# Reshaping a minibinder against an Atribacterota nucleotidyltransferase domain protein

The starting design was an 88-residue helical minibinder, and its target was a nucleotidyltransferase domain-containing protein from Atribacterota.

Target sequence: MIKENVGNLLKEMLQEVDYKEIILFGSRARGDYSEKSDHDILIVMKNNLTIREKMELSSILRKKLAKEGIDADFIIKSKKEINYYKTKIGNVVREVLKEGIRL

Starting design: SIEKLMEALLNIVKESKFSDEEKKQIREDYKEQIKKSNPFEAIEFAIDNIKYLIKKNGNKPELLKKLKKISKAFFDELGREEDEEESQ

All structures and binding effects here were computed, and none was tested at the bench.

Three binder helices met the target. Helix 2 lay along the target's Tyr84, Tyr85 and the loop from Lys88 to Gly90. On helix 3, Asp48 paired with target Lys77, Tyr52 rested against target Phe25, Val92 and Glu95, and Lys55 faced a cluster of target aspartates. Helix 4 covered target Ile51, Arg52 and Met55. Each mutant was made from, and compared with, the working design, the best one up to that point.

## Mutant 1

Changing phenylalanine 45 to glutamine and lysine 51 to arginine, both in helix 3, improved predicted binding. Gln45 kept the old ring's contact with target Tyr85, gave up target Asn91 and added a hydrogen bond to target Lys77, which phenylalanine cannot offer. Arg51 lay more fully against target Asp73. Either replacement could have outweighed the salt bridge lost between binder Lys56 and target Glu95. This became the working design.

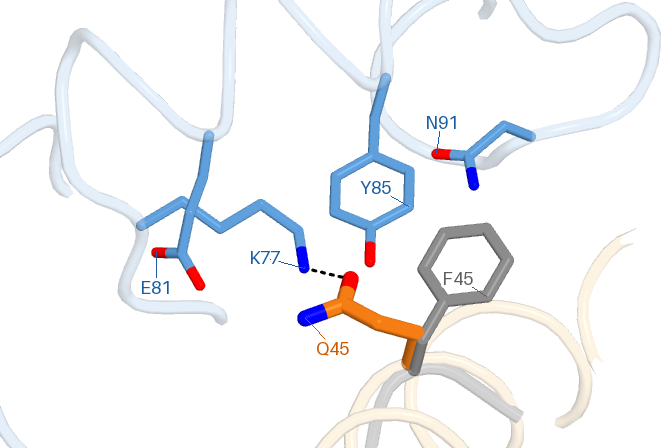
Phenylalanine 45 to glutamine near target Lys77, Glu81, Tyr85 and Asn91, with the old side chain gray, the new one orange and target residues blue. Throughout, dashed lines are the polar contacts of just the one model drawn; the text goes by what most predictions agree on, which may be fewer bonds.

## Mutant 2

Glutamate 32 to alanine, glutamate 41 to aspartate and tyrosine 52 to histidine were together predicted to weaken binding. Ala32 lost a hydrogen bond to target Tyr84 and a salt bridge to target Lys88. The shorter His52 stayed against target Phe25, Val92 and Glu95 but no longer hydrogen-bonded to Glu99. These losses apparently outweighed any relief from removing Glu41's charge from beside target Glu81.

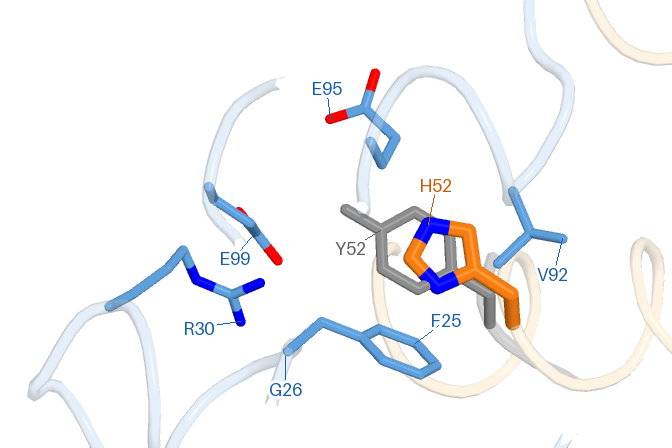
Tyrosine 52 to histidine among target Phe25, Gly26, Arg30, Val92, Glu95 and Glu99.

## Mutant 3

Phenylalanine 40 to isoleucine left predicted binding essentially unchanged. The branched side chain in helix 3 settled against target Ile51, which the ring had only grazed, but this extra hydrophobic contact brought no clear benefit. It was not kept.

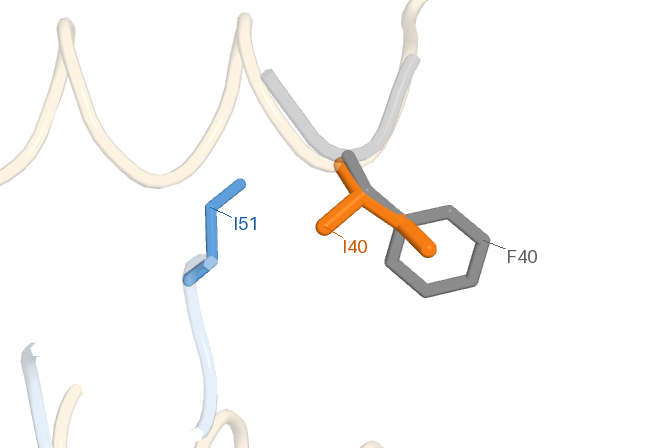
Phenylalanine 40 to isoleucine beside target Ile51.

## Mutant 4

With phenylalanine 75 to glutamate, leucine 78 to valine and glutamate 82 to aspartate in helix 4, the design ranked about level. Glu75 retained target Met55 but left Arg52, while Val78 touched both, along with Ile51. Asp82 formed a salt bridge to target Arg52. Binder Gln25 and Asn49 lost contacts elsewhere, so gains and losses may have canceled. The working design stayed as it was.

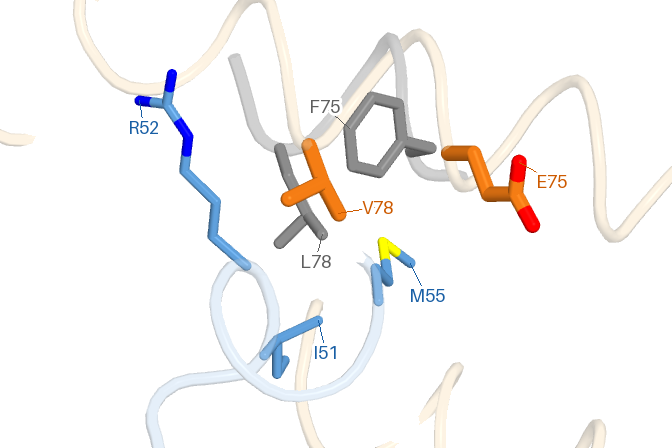
Leucine 78 to valine and phenylalanine 75 to glutamate facing target Ile51, Arg52 and Met55.

## Mutant 5

Leucine 78 to valine on its own made little difference to predicted binding. Valine held on to target Ile51 and also met Arg52, suggesting that either aliphatic side chain suited this spot. Leucine stayed in the working design.

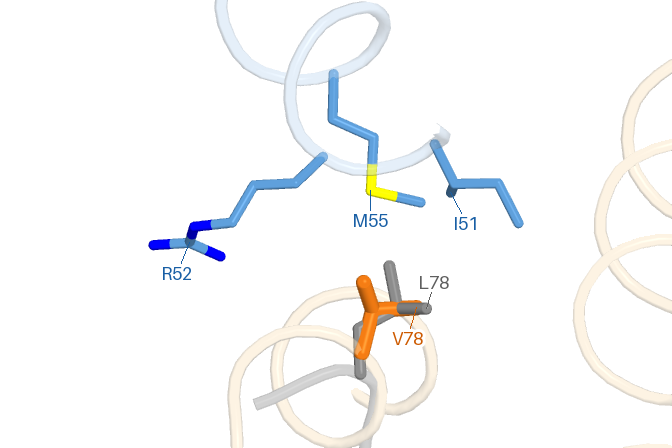
Leucine 78 to valine near target Ile51, Arg52 and Met55.

## Mutant 6

The mutant combining phenylalanine 40 to methionine, aspartate 48 to methionine and glycine 79 to tyrosine was expected to be a weaker binder. Met48 still touched target Ile75 but had no charge to pair with Lys77, the likeliest cost. Met40 remained marginal, and Tyr79's new contact with target Arg52 did not make up the deficit.

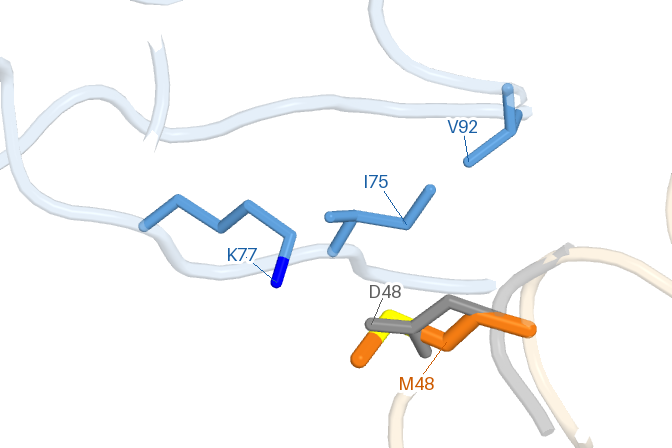
Aspartate 48 to methionine near target Ile75, Lys77 and Val92.

## Mutant 7

Aspartate 48 to tryptophan, asparagine 49 to leucine and tyrosine 52 to tryptophan sharply reduced predicted binding. The binder moved on the target. Trp48 lost the Lys77 salt bridge and spread toward target Phe25 and Val92, where Tyr52 had been, while Trp52 ended up against target Ile89 and Gly90. Leu49 lost the hydrogen bond to the target's Val92 backbone, and binder Glu44 traded target Lys54 for Lys77. The added bulk probably could not fit the original arrangement.

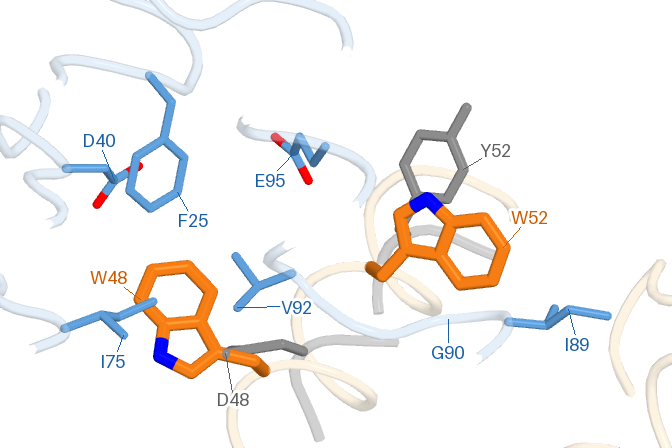
Tyrosine 52 and aspartate 48 to tryptophan, with the old binder overlaid on the new pose, near target Phe25, Asp40, Ile75, Ile89, Gly90, Val92 and Glu95.

## Mutant 8

Predicted binding was about the same after changing glutamate 85 to lysine. Neither side chain at this helix 4 position engaged the target consistently, which probably explains why reversing the charge mattered so little. The replacement was dropped.

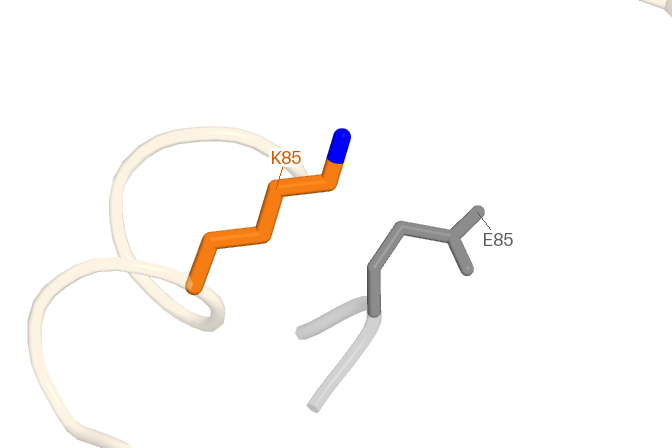
Glutamate 85 to lysine, with the old binder overlaid on the new pose and no target residue near enough to draw.

## Mutant 9

Aspartate 29 to asparagine, in helix 2, was predicted to boost binding. Aspartate had only skimmed target Lys88 and Asn91, whereas asparagine hydrogen-bonded to the backbone of target Ile89. An amide can donate a hydrogen bond to a backbone carbonyl and a carboxylate cannot, a plausible reason for the gain. Binder Gln33 also settled against target Tyr85, although Glu32 lost its hydrogen bond to target Tyr84. Asn29 joined the working design.

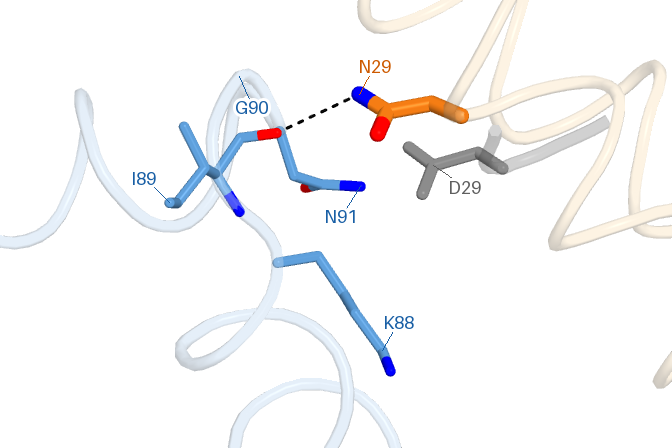
Aspartate 29 to asparagine beside target Lys88, Ile89, Gly90 and Asn91.

## Mutant 10

Glutamine 25 to asparagine, asparagine 38 to serine and leucine 78 to valine produced a mutant that ranked higher. Asn25 stayed against target Ile89 and Gly90 but lost a backbone hydrogen bond, and Ser38 lay in a loop without lasting target contact. Val78 exchanged target Ile51 for Arg52, while binder Lys36 gained contact with target Tyr84. These changes did not clearly explain the improvement, and Val78 alone had earlier been neutral. All three replacements were carried forward.

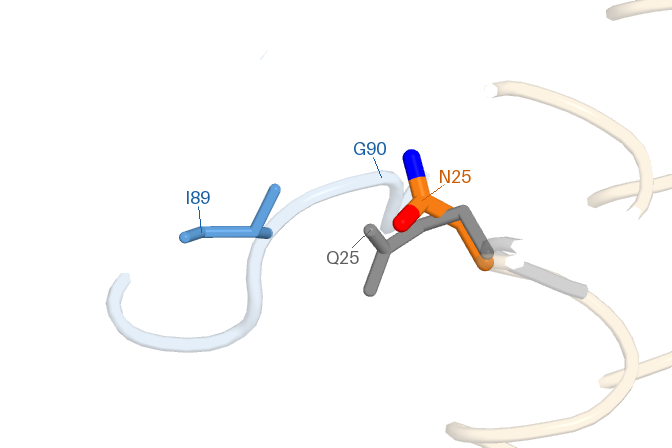
Glutamine 25 to asparagine beside target Ile89 and Gly90.

## Mutant 11

Serine 37 to phenylalanine with glutamate 82 to aspartate was predicted to diminish binding. Phe37 reached from its loop to target Tyr84, and Asp82 preserved the salt bridge to target Arg52. Farther away, binder Tyr52 lost a hydrogen bond to target Arg30, and binder Phe74 left target Met55. The cost may therefore have been indirect, since the replaced positions themselves lost no contact.

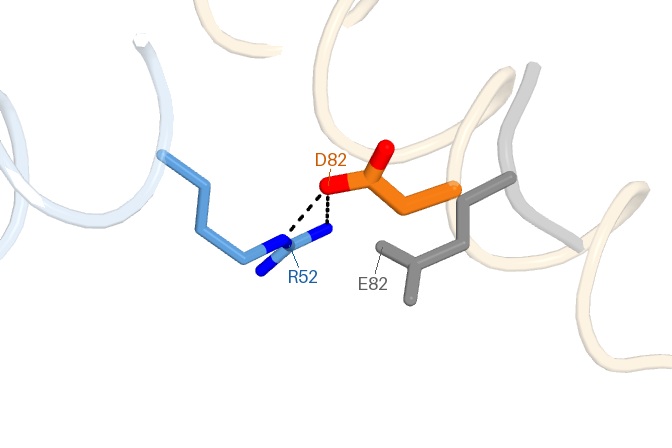
Glutamate 82 to aspartate beside target Arg52.

## Mutant 12

Changing asparagine 25 to leucine, aspartate 48 to serine and tyrosine 52 to glutamine gave a mutant expected to be a much weaker binder. Ser48 lost the salt bridge to target Lys77 and hardly reached Ile75. Gln52 kept target Phe25 and Val92 but lost Glu95 and the hydrogen bonds to Arg30 and Glu99. Leu25 let go of target Gly90. Stripping two neighboring anchors from helix 3 probably accounted for much of the drop.

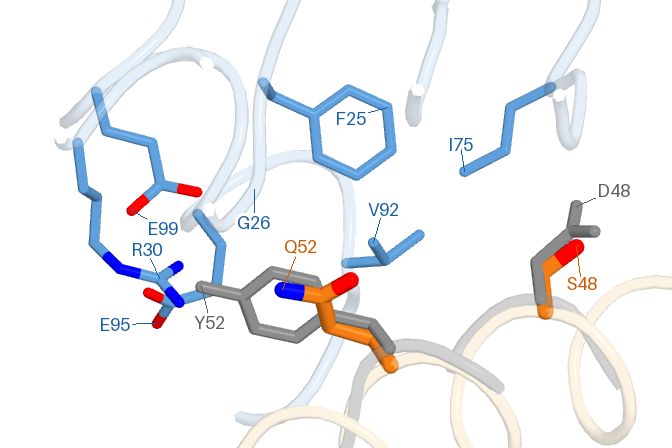
Tyrosine 52 to glutamine and aspartate 48 to serine near target Phe25, Gly26, Arg30, Ile75, Val92, Glu95 and Glu99.

## Mutant 13

Glutamate 32 to lysine, glutamine 33 to asparagine and tyrosine 52 to histidine reduced predicted binding. Lys32 could not pair with the similarly charged target Lys88, and the shorter Asn33 lost its hydrogen bond to target Tyr85. His52 gave up target Phe25, Arg30 and Glu99. As in mutant 2, positions 32 and 52 changed together, so their costs could not be separated.

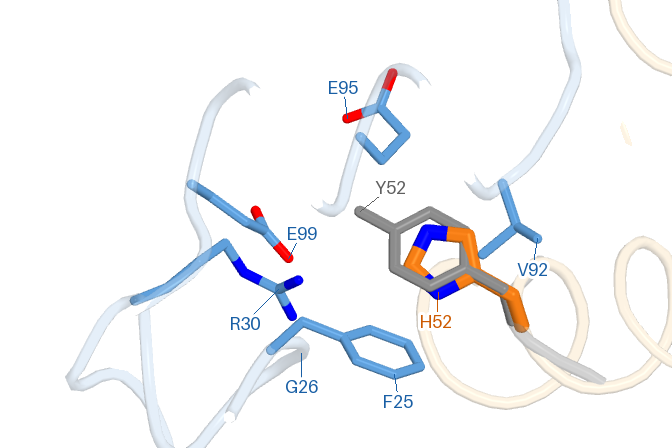
Tyrosine 52 to histidine among target Phe25, Gly26, Arg30, Val92, Glu95 and Glu99.

## Mutant 14

Glutamine 33 to aspartate plus glycine 79 to isoleucine had no clear effect on predicted binding. Asp33 lost the hydrogen bond and close contact with target Tyr85, suggesting that these were dispensable. Ile79, like glycine, only brushed target Arg52. Neither was adopted.

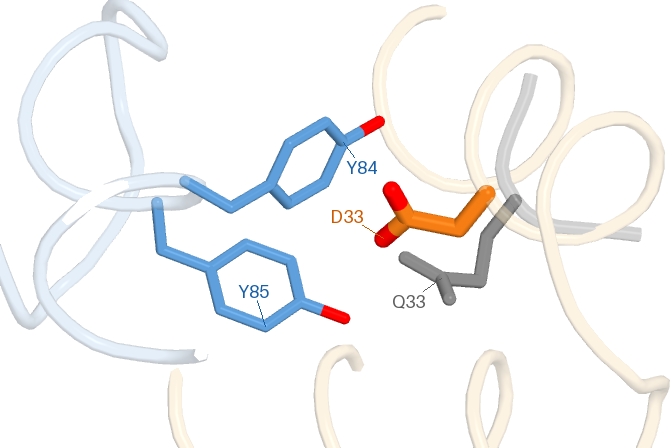
Glutamine 33 to aspartate beside target Tyr84 and Tyr85.

## Mutant 15

Lysine 36 to isoleucine, phenylalanine 75 to glutamate and glycine 79 to lysine left the ranking much as before. Ile36 preserved the contact with target Tyr84. Target Met55 lost binder Phe74 but met Glu75, Val78 and Lys79, whose side-chain carbons may have covered it comparably well. The working design was retained.

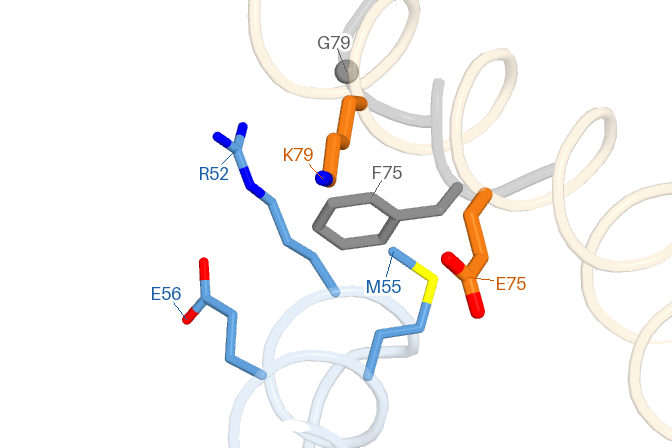
Phenylalanine 75 to glutamate and glycine 79 to lysine near target Arg52, Met55 and Glu56.

## Mutant 16

A mutant carrying glutamate 32 to tyrosine, lysine 36 to glutamine and phenylalanine 75 to methionine ranked lower. Tyr32 surrendered the salt bridge to target Lys88 for a glancing contact with Tyr84, from which Gln36 withdrew. Met75 still met target Met55, but binder Tyr52 lost its hydrogen bond to target Arg30. The missing acid at position 32 was a likely contributor, echoing mutants 2 and 13.

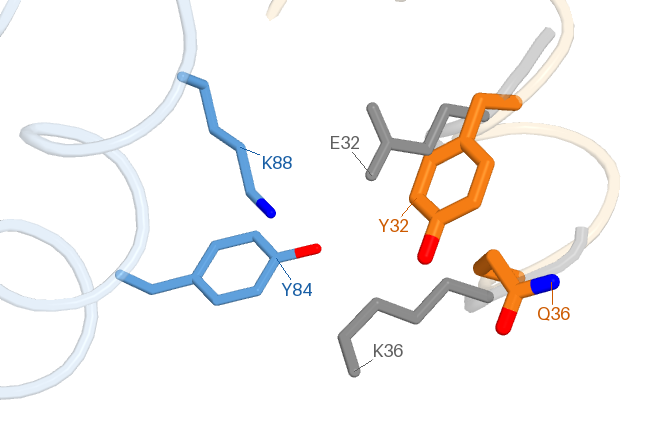
Glutamate 32 to tyrosine and lysine 36 to glutamine near target Tyr84 and Lys88.

## Mutant 17

Predicted binding held steady with glutamine 33 to aspartate and aspartate 48 to glutamate. Asp33 again drew back from target Tyr85. Glu48 maintained both the contact with target Ile75 and the salt bridge to Lys77, unlike methionine, tryptophan or serine. Charge therefore seemed more important here than exact length. Neither replacement was kept.

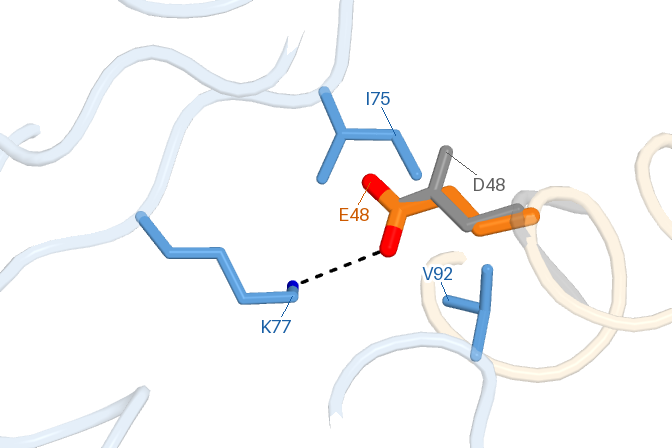
Aspartate 48 to glutamate near target Ile75, Lys77 and Val92.

## Mutant 18

Phenylalanine 75 to glutamine left predicted binding effectively unchanged. Glutamine lay against target Met55 as the ring had, so an aromatic side chain appeared unnecessary. Binder Lys36 lost contact with target Tyr84 at no evident cost. The working design kept Phe75.

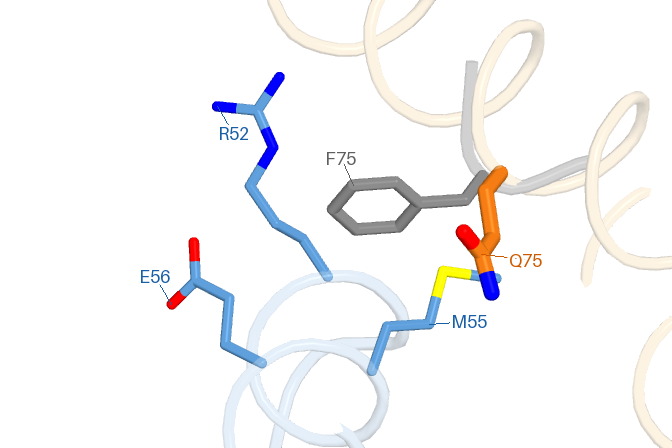
Phenylalanine 75 to glutamine near target Arg52, Met55 and Glu56.

## The final design and what the target favors

The best design overall was mutant 10, which ranked far above the start and had a confidently predicted interface. It carried Asn25, Asn29, Ser38, Gln45, Arg51 and Val78.

Final design: SIEKLMEALLNIVKESKFSDEEKKNIRENYKEQIKKSSPFEAIEQAIDNIRYLIKKNGNKPELLKKLKKISKAFFDEVGREEDEEESQ

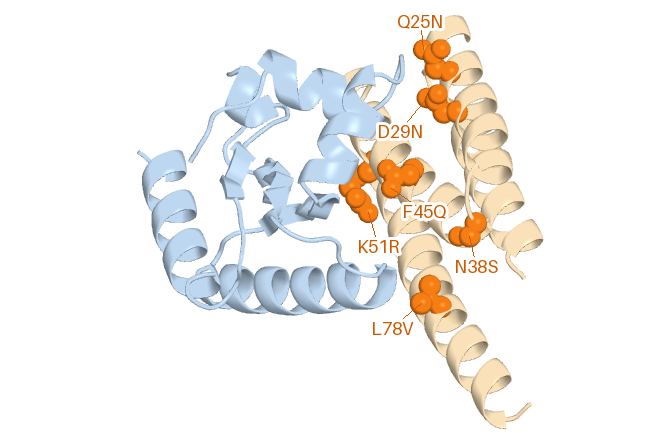
The final complex, with the target pale blue, the binder pale orange and side chains that differ from the start as orange spheres.

The predictions favored a core on binder helix 3: an acid at position 48 for target Lys77, and tyrosine at 52, with its ring against target Phe25 and Val92 and its hydroxyl reaching Arg30 and Glu99. Gln45 and Arg51 helped as a pair. Binder Glu44, Asn49 and Lys55 met target Lys54, the Val92 backbone and the aspartate cluster, but their individual value was not tested.

On helix 2, the predictions favored asparagine at 29 for the target's Ile89 backbone, the only improvement traced to a single replacement, and glutamate at 32 for target Lys88. Binder position 33 and the helix 4 positions 75, 78 and 79 were more permissive.

The changes to avoid were removing the acid at 32 or 48, replacing Tyr52 and crowding helix 3 with large rings, although each was seen only alongside other replacements. Overall, the predictions favored well-placed charges and hydrogen bonds over added hydrophobic bulk.